Student: The target is a thioesterase domain-containing protein from Myxococcia, with this sequence: MSQENSDFNTALGIKSERSEDGVCEMTLDVDARHMSIAQRVHGGVFFTMLDTAMGSAVASTLEEGRGCATIEAKINYFRPVQQGRIRVIARCVNKSRRTAYTEGEVLDAEDRLICKGTGTFMLTETMTQKEREGG

The starting minibinder is: SEAAEVMEVQERSQEILILNFKALRAHNNGNKALAMEYLEEIASRLEELIAIAEGYLAGMTDPELKETMESMLDQAKEILSNTQNYIAKQKAKQ

Predicted complex (target, then binder):
């Protein structure tokens, strides 16, 4: 756990608990901002958490200056969330010269499975323009 | 309607959340310049959201919707303050 990551997490209000050795763990405290019209956490929140955590897990295995871009990500949704802390845990399962395969899951405060995802990422020699600009 | 006003603030908040995650990913990838660009955009959008939410709140009468708007406003202000402080600290190092 680095001091820089702790300072940055405080600025965002999202906690990156771990991002090293092919593993990424993040937490988010759910509040009214994250809700949909159905009064439950919007599915886009979970997808964004998974994609970000899986990509960060891949990036943690790369030399400085290298990055990755999502080729494909898939999510299976199992349980709604209306309140509390949610936690995403992602890991890089397999890495080749040009691609990486990942798995991730989102858990609620009672460690119940909210959703599970997989992703395939393209490895780059430098961060892509899209990654730099956010899309 | 007051419900539509809450929904607008929620939609804007979700757009900002996407930027928060993009900033986090950029930071974790070691791209500090990109992370800072996202933080500046996040702060700008939070200022806009706070102004809009305060305007709506002043006219709200439904207690449940009012409480929801107040909660979102409190959280947005906290994040804006933390984001601005971080940006200021990073600029001072330059």
């Amino acid at each position: 756990m680095s001091q820089e990551n702790s300072d940055f997490n405080t600025a965002l209000g999202i906690k990156s608990e771990r991002s090293e050795d092919g593993v990424c763990e993040m937490t988010l405290d759910v509040d009214a901002r994250h809700m949909s019209i159905a009064q439950r956490v919007h599915g886009g929140v979970f997808f964004t958490m998974l994609d970000t955590a899986m990509g960060s897990a891949v990036a943690s295995t790369l030399e400085e200056g290298r990055g990755c871009a999502t080729i494909e990500a898939k999510i299976n949704y199992f349980r709604p969330v209306q309140q509390g802390r949610i936690r995403v845990i992602a890991r890089c399962v397999n890495k080749s010269r040009r691609t990486a395969y990942t798995e991730g899951e989102v858990l609620d405060a009672e460690d119940r499975l909210i959703c599970k995802g997989t992703g395939t990422f393209m490895l780059t020699e430098t961060m892509t323009q899209k990654e730099r600009e956010g899309g | 309607s007051e419900a539509a006003e809450v929904m607008e603030v929620q939609e804007r908040s979700q757009e900002i959340l996407i930027l928060n995650f993009k900033a986090l990913r950029a930071h974790n990838n070691g791209n500090k310049a990109l992370a800072m660009e996202y933080l500046e955009e996040i702060a700008s959008r939070l200022e806009e959201l706070i102004a809009i939410a305060e305007g709506y709140l002043a006219g709200m009468t439904d207690p449940e919707l009012k409480e929801t708007m107040e909660s979102m406003l409190d959280q947005a202000k906290e994040i804006l303050s933390n984001t601005q402080n971080y940006i200021a600290k990073q600029k001072a190092k330059q």

Tutor: All the structures and changes in binding here are computed, not measured.

Student: What does the first step, Met7Glu/Thr68Ile, do to the binder?

Tutor: It is predicted to bind better and becomes the working design. In helix 1, Met7 lay against target Ile37; Glu7 has no stable partner, and binder Val6 takes over that contact. In helix 3, Thr68 grazed target Ala32, while Ile68 also grazes Gln39. These contacts don't explain the gain, and neither substitution can be credited alone.

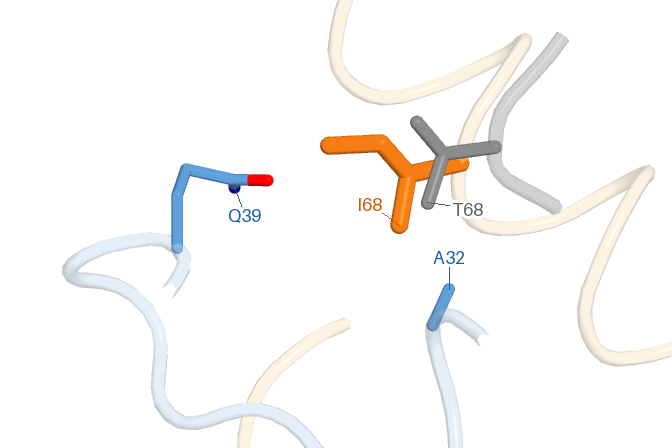
Thr68Ile near target Ala32 and Gln39, with the old side chain gray, the new one orange and target residues blue. Dashes in these pictures mark polar contacts in a single prediction; the text follows the consensus of the predictions, so the two can differ.

Student: What about Leu17Phe, in helix 1?

Tutor: Predicted binding is far worse, so Leu17 stays. Leucine nestles among target Ile14, Leu28, His34 and Val45. The ring trades Ile14 for Thr48, and binder Gln14 loses target His34. The site may suit a smaller, branched side chain.

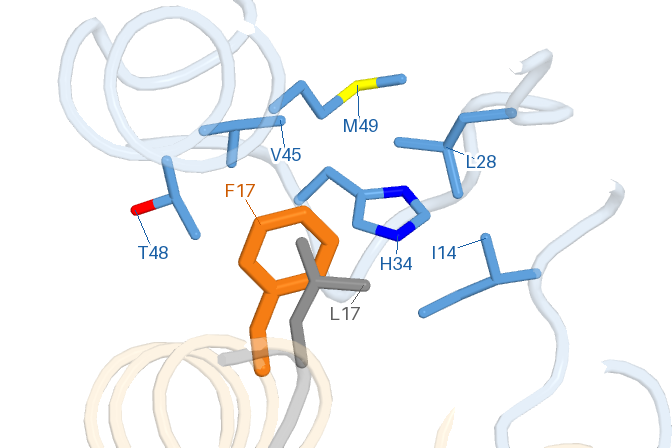
Leu17Phe with target Ile14, Leu28, His34, Val45, Thr48 and Met49.

Student: And Gln75Lys, in helix 3?

Tutor: That is predicted to bind better and is carried forward. Glutamine touched target Asp31 and Arg33; lysine keeps only Arg33. Its positive charge might suit the nearby aspartate, but no salt bridge appears, so the reason is uncertain.

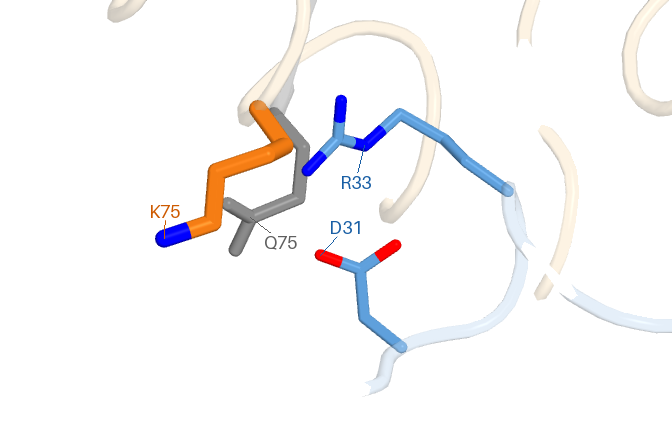
Gln75Lys with target Asp31 and Arg33.

Student: How does Leu17Phe fare with Lys75 present?

Tutor: It is predicted to bind worse and is dropped. The ring gives up target Ile14 and reaches His34, Thr48 and Met49, while binder Gln14 loses its hydrogen bond to the target's Arg33 backbone. The extra bulk may disturb its neighbour.

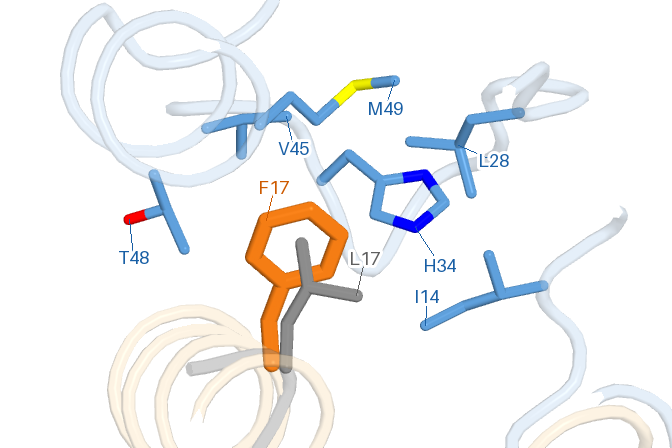
Leu17Phe amid target Ile14, Leu28, His34, Val45, Thr48 and Met49.

Student: What happens with Ile79Leu, in helix 3?

Tutor: Predicted binding is about the same, so Ile79 remains. Isoleucine skims target Ala11 and Arg33; leucine also skims Thr10, Leu12 and Gly13. Such glancing contacts probably contribute little.

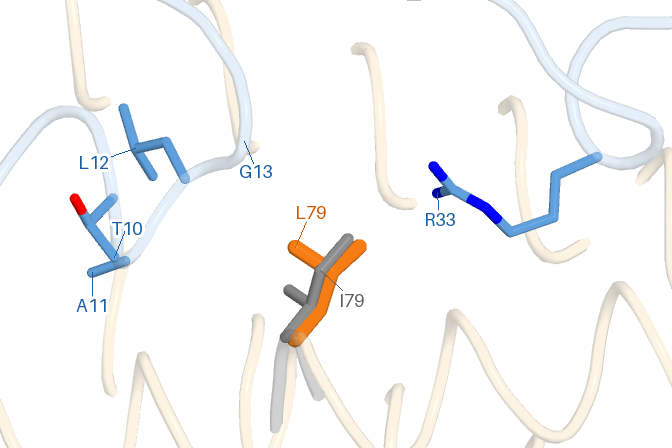
Ile79Leu near target Thr10, Ala11, Leu12, Gly13 and Arg33.

Student: Next is Ala23Val, in helix 1.

Tutor: The prediction is worse binding, and Ala23 stays. Alanine rests on target Leu12, and valine adds Phe8, but binder Gln14 loses contacts farther along the helix. Valine branches close to the backbone, which suits helices less well and may crowd this spot.

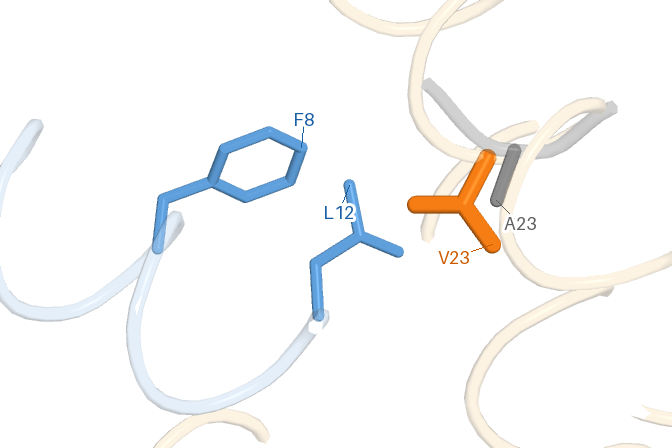
Ala23Val with target Phe8 and Leu12.

Student: And Leu39Ile/Thr83Asp together?

Tutor: The pair is predicted to bind worse and is discarded. Position 39, in helix 2, touches target Phe8 either way. In helix 3, Thr83 hydrogen-bonds to the target's Ala11 backbone, whereas Asp83 only brushes Ala11 and Leu12. Replacing a hydroxyl with a charge there is a plausible cause, though neither substitution is tested alone.

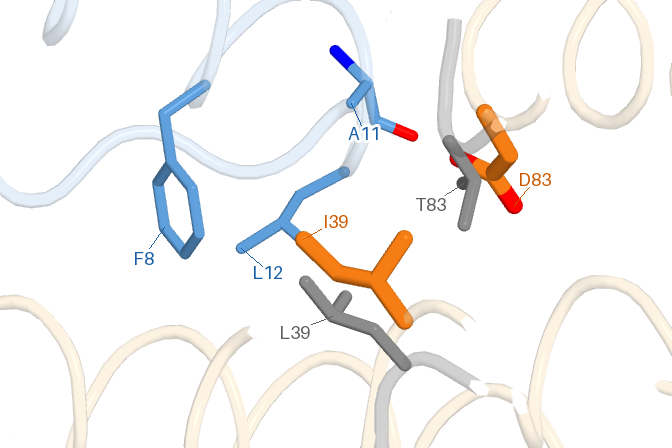
Leu39Ile/Thr83Asp with target Phe8, Ala11 and Leu12.

Student: What does Asn20Phe do in helix 1?

Tutor: It is predicted to bind far worse, so Asn20 remains. Asparagine touched target Leu12; the ring spreads to Phe8, Asn9 and Ile14 as well. However, binder Ala23 loses Leu12, suggesting that the ring wedges itself in at a neighbour's expense.

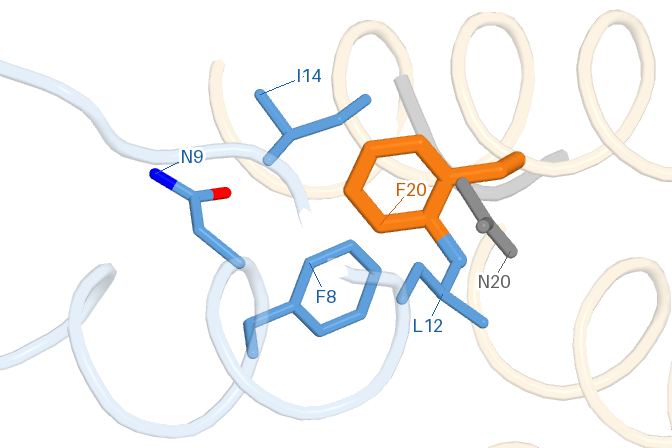
Asn20Phe with target Phe8, Asn9, Leu12 and Ile14.

Student: How about His27Tyr, on the same helix?

Tutor: Predicted binding hardly changes, and His27 is retained. Both residues hydrogen-bond to target Asn5 and lean on Phe8, so either polar ring seems able to do the job.

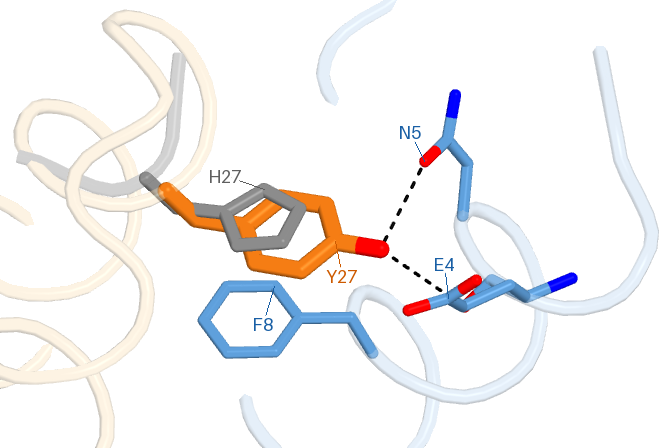
His27Tyr with target Glu4, Asn5 and Phe8.

Student: And Asn20Gln?

Tutor: This is predicted to bind better and joins the working design. Glutamine keeps the contact with target Leu12 and adds a hydrogen bond to its backbone, while binder Ile18 meets target Thr48. An extra methylene probably brings the amide within reach without a ring's bulk.

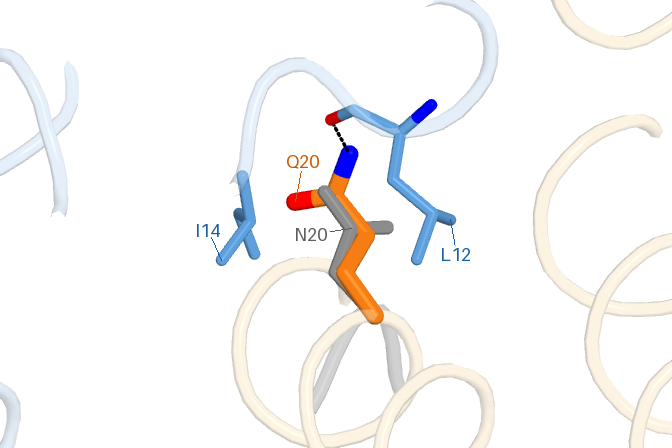
Asn20Gln with target Leu12 and Ile14.

Student: What comes of Leu17Phe/Met72Phe?

Tutor: Binding is predicted to be about the same, so neither is kept. Phe17 adds target Thr48 and Met49 to leucine's partners. In helix 3, Met72 touched target Ala32 and Arg33, but Phe72 keeps only Arg33. Binder Gln10 shifts its hydrogen bond from the target's Ala32 backbone to that of Ser36, so gains and losses may cancel.

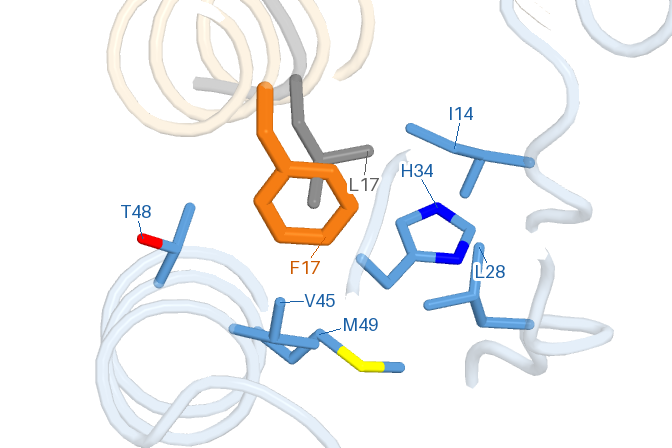
Leu17Phe beside target Ile14, Leu28, His34, Val45, Thr48 and Met49.

Student: And His27Tyr/Lys75Tyr?

Tutor: Far worse binding is predicted, and both are dropped. Tyr27 preserves histidine's contacts and adds a hydrogen bond to the target's Glu4 backbone. Tyr75 touches target Arg33 as lysine did, while binder Leu24 loses target Ile14 and Ser16. His27Tyr was neutral earlier, so suspicion falls on Tyr75, though it is not isolated.

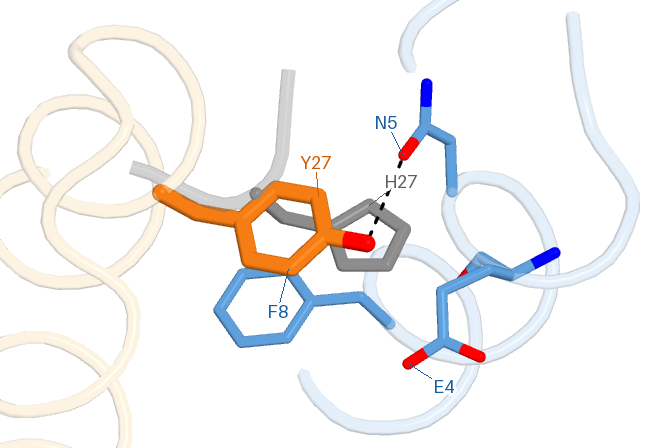
His27Tyr beside target Glu4, Asn5 and Phe8.

Student: What about Lys22Gln/Ala23Ile, in helix 1?

Tutor: They are predicted to bind worse and are not kept. Lys22 hydrogen-bonded to the target's Glu133 backbone and touched Gly134; the shorter glutamine holds neither. Ile23 adds target Phe8 to Leu12, as valine did, and may likewise crowd the site. Either substitution could be responsible.

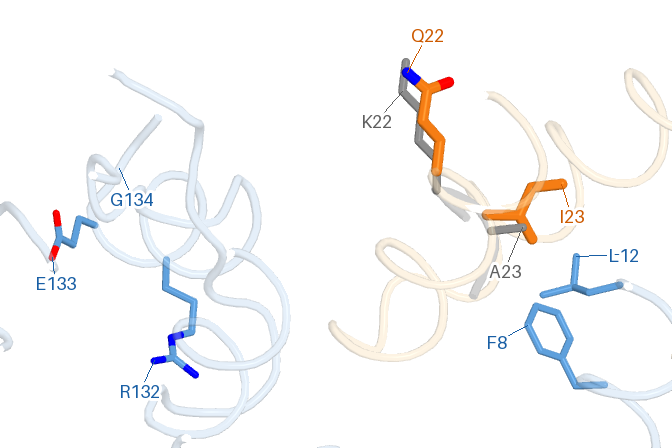
Lys22Gln/Ala23Ile with target Phe8, Leu12, Arg132, Glu133 and Gly134.

Student: How does Ala43Val/Met72Phe do?

Tutor: Predicted binding is essentially level, so the working design stands. Position 43, in helix 2, has no lasting target contact with either side chain. Phe72 again keeps target Arg33 and gives up Ala32.

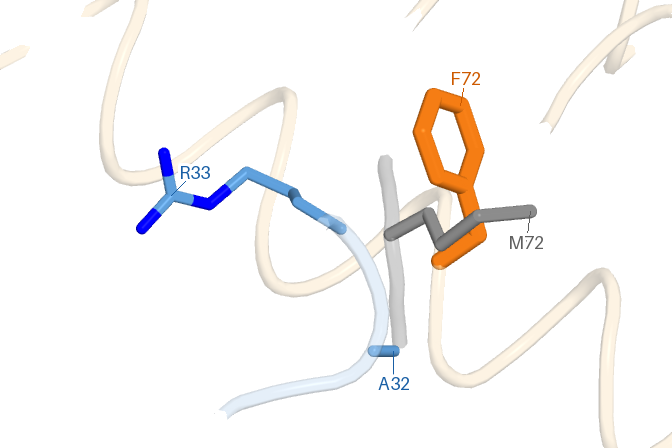
Met72Phe with target Ala32 and Arg33.

Student: And Met72Phe by itself?

Tutor: Again the prediction is about the same, and Met72 stays. The contacts shift just as they did with Val43 present: binder Ser13 leaves target Arg33, Gln10 moves to target Ser36, and Val6 meets target Ile37. The ring seems to rearrange this edge without net benefit.

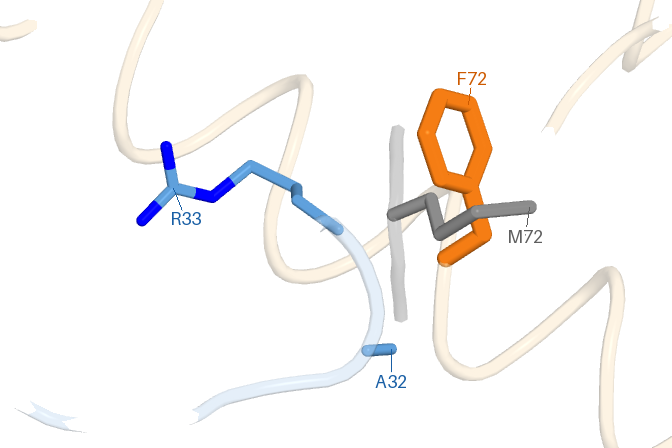
Met72Phe alone beside target Ala32 and Arg33.

Student: What about Leu17Phe alone, now that Gln20 is present?

Tutor: It is predicted to bind worse, so Leu17 remains. The ring gains target Thr48 and Met49, but binder Gln14 loses target His34, Val45 and its bond to the Arg33 backbone. Crowding is plausible, although the contacts don't settle why the pairing with Phe72 escaped the penalty.

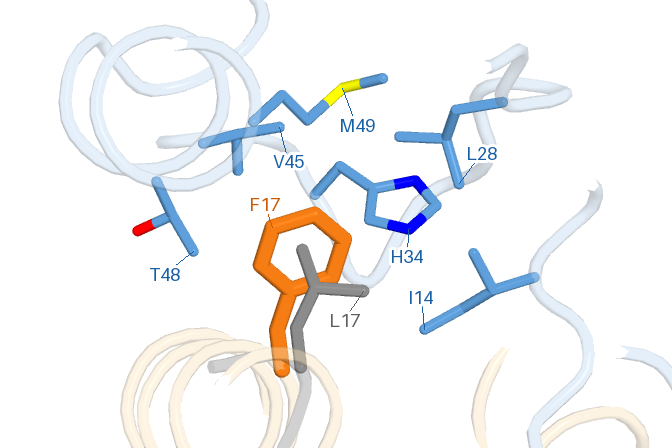
Leu17Phe among target Ile14, Leu28, His34, Val45, Thr48 and Met49.

Student: Which design comes out best overall?

Tutor: The one carrying Met7Glu/Asn20Gln/Thr68Ile/Gln75Lys. It is predicted to bind far better than the start, with a confidently modelled interface: SEAAEVEEVQERSQEILILQFKALRAHNNGNKALAMEYLEEIASRLEELIAIAEGYLAGMTDPELKEIMESMLDKAKEILSNTQNYIAKQKAKQ

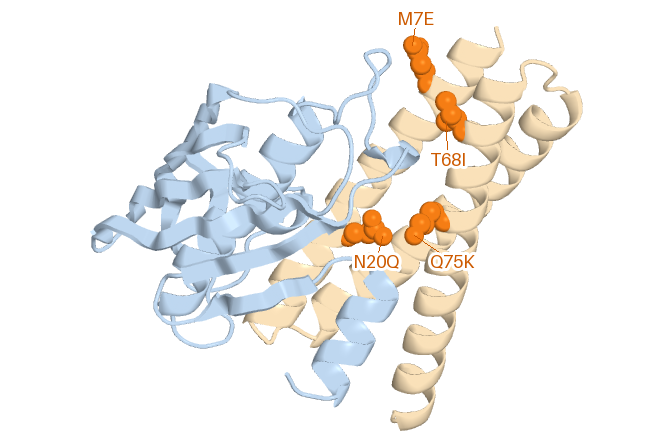
The final complex, with the target pale blue, the binder pale orange and the side chains that differ from the start as orange spheres.

Student: So what does this target want from a binder?

Tutor: The predictions favor a hydrophobic face on helix 1, bordered by hydrogen bonds. Binder Leu17 fits against target Leu28, His34 and Val45. Binder Phe21 and Leu24, never varied, cover target Ile14 and Met26, while helices 2 and 3 help enclose target Phe8 through Leu39 and Tyr86.

Around that face, the binder does best with glutamine at 20, reaching the target's Leu12 backbone, a small alanine at 23, and lysine at 75. Position 27 accepts histidine or tyrosine, and 72 methionine or phenylalanine. Binder Gln14, Lys22 and Thr83 hydrogen-bond to the target backbone and look worth preserving, though none was changed alone.

The predictions argue against phenylalanine at 17 or 20, branched bulk at 23 and, less certainly, tyrosine at 75 or aspartate at 83. A larger side chain that touches more of this target often costs its neighbours their own contacts.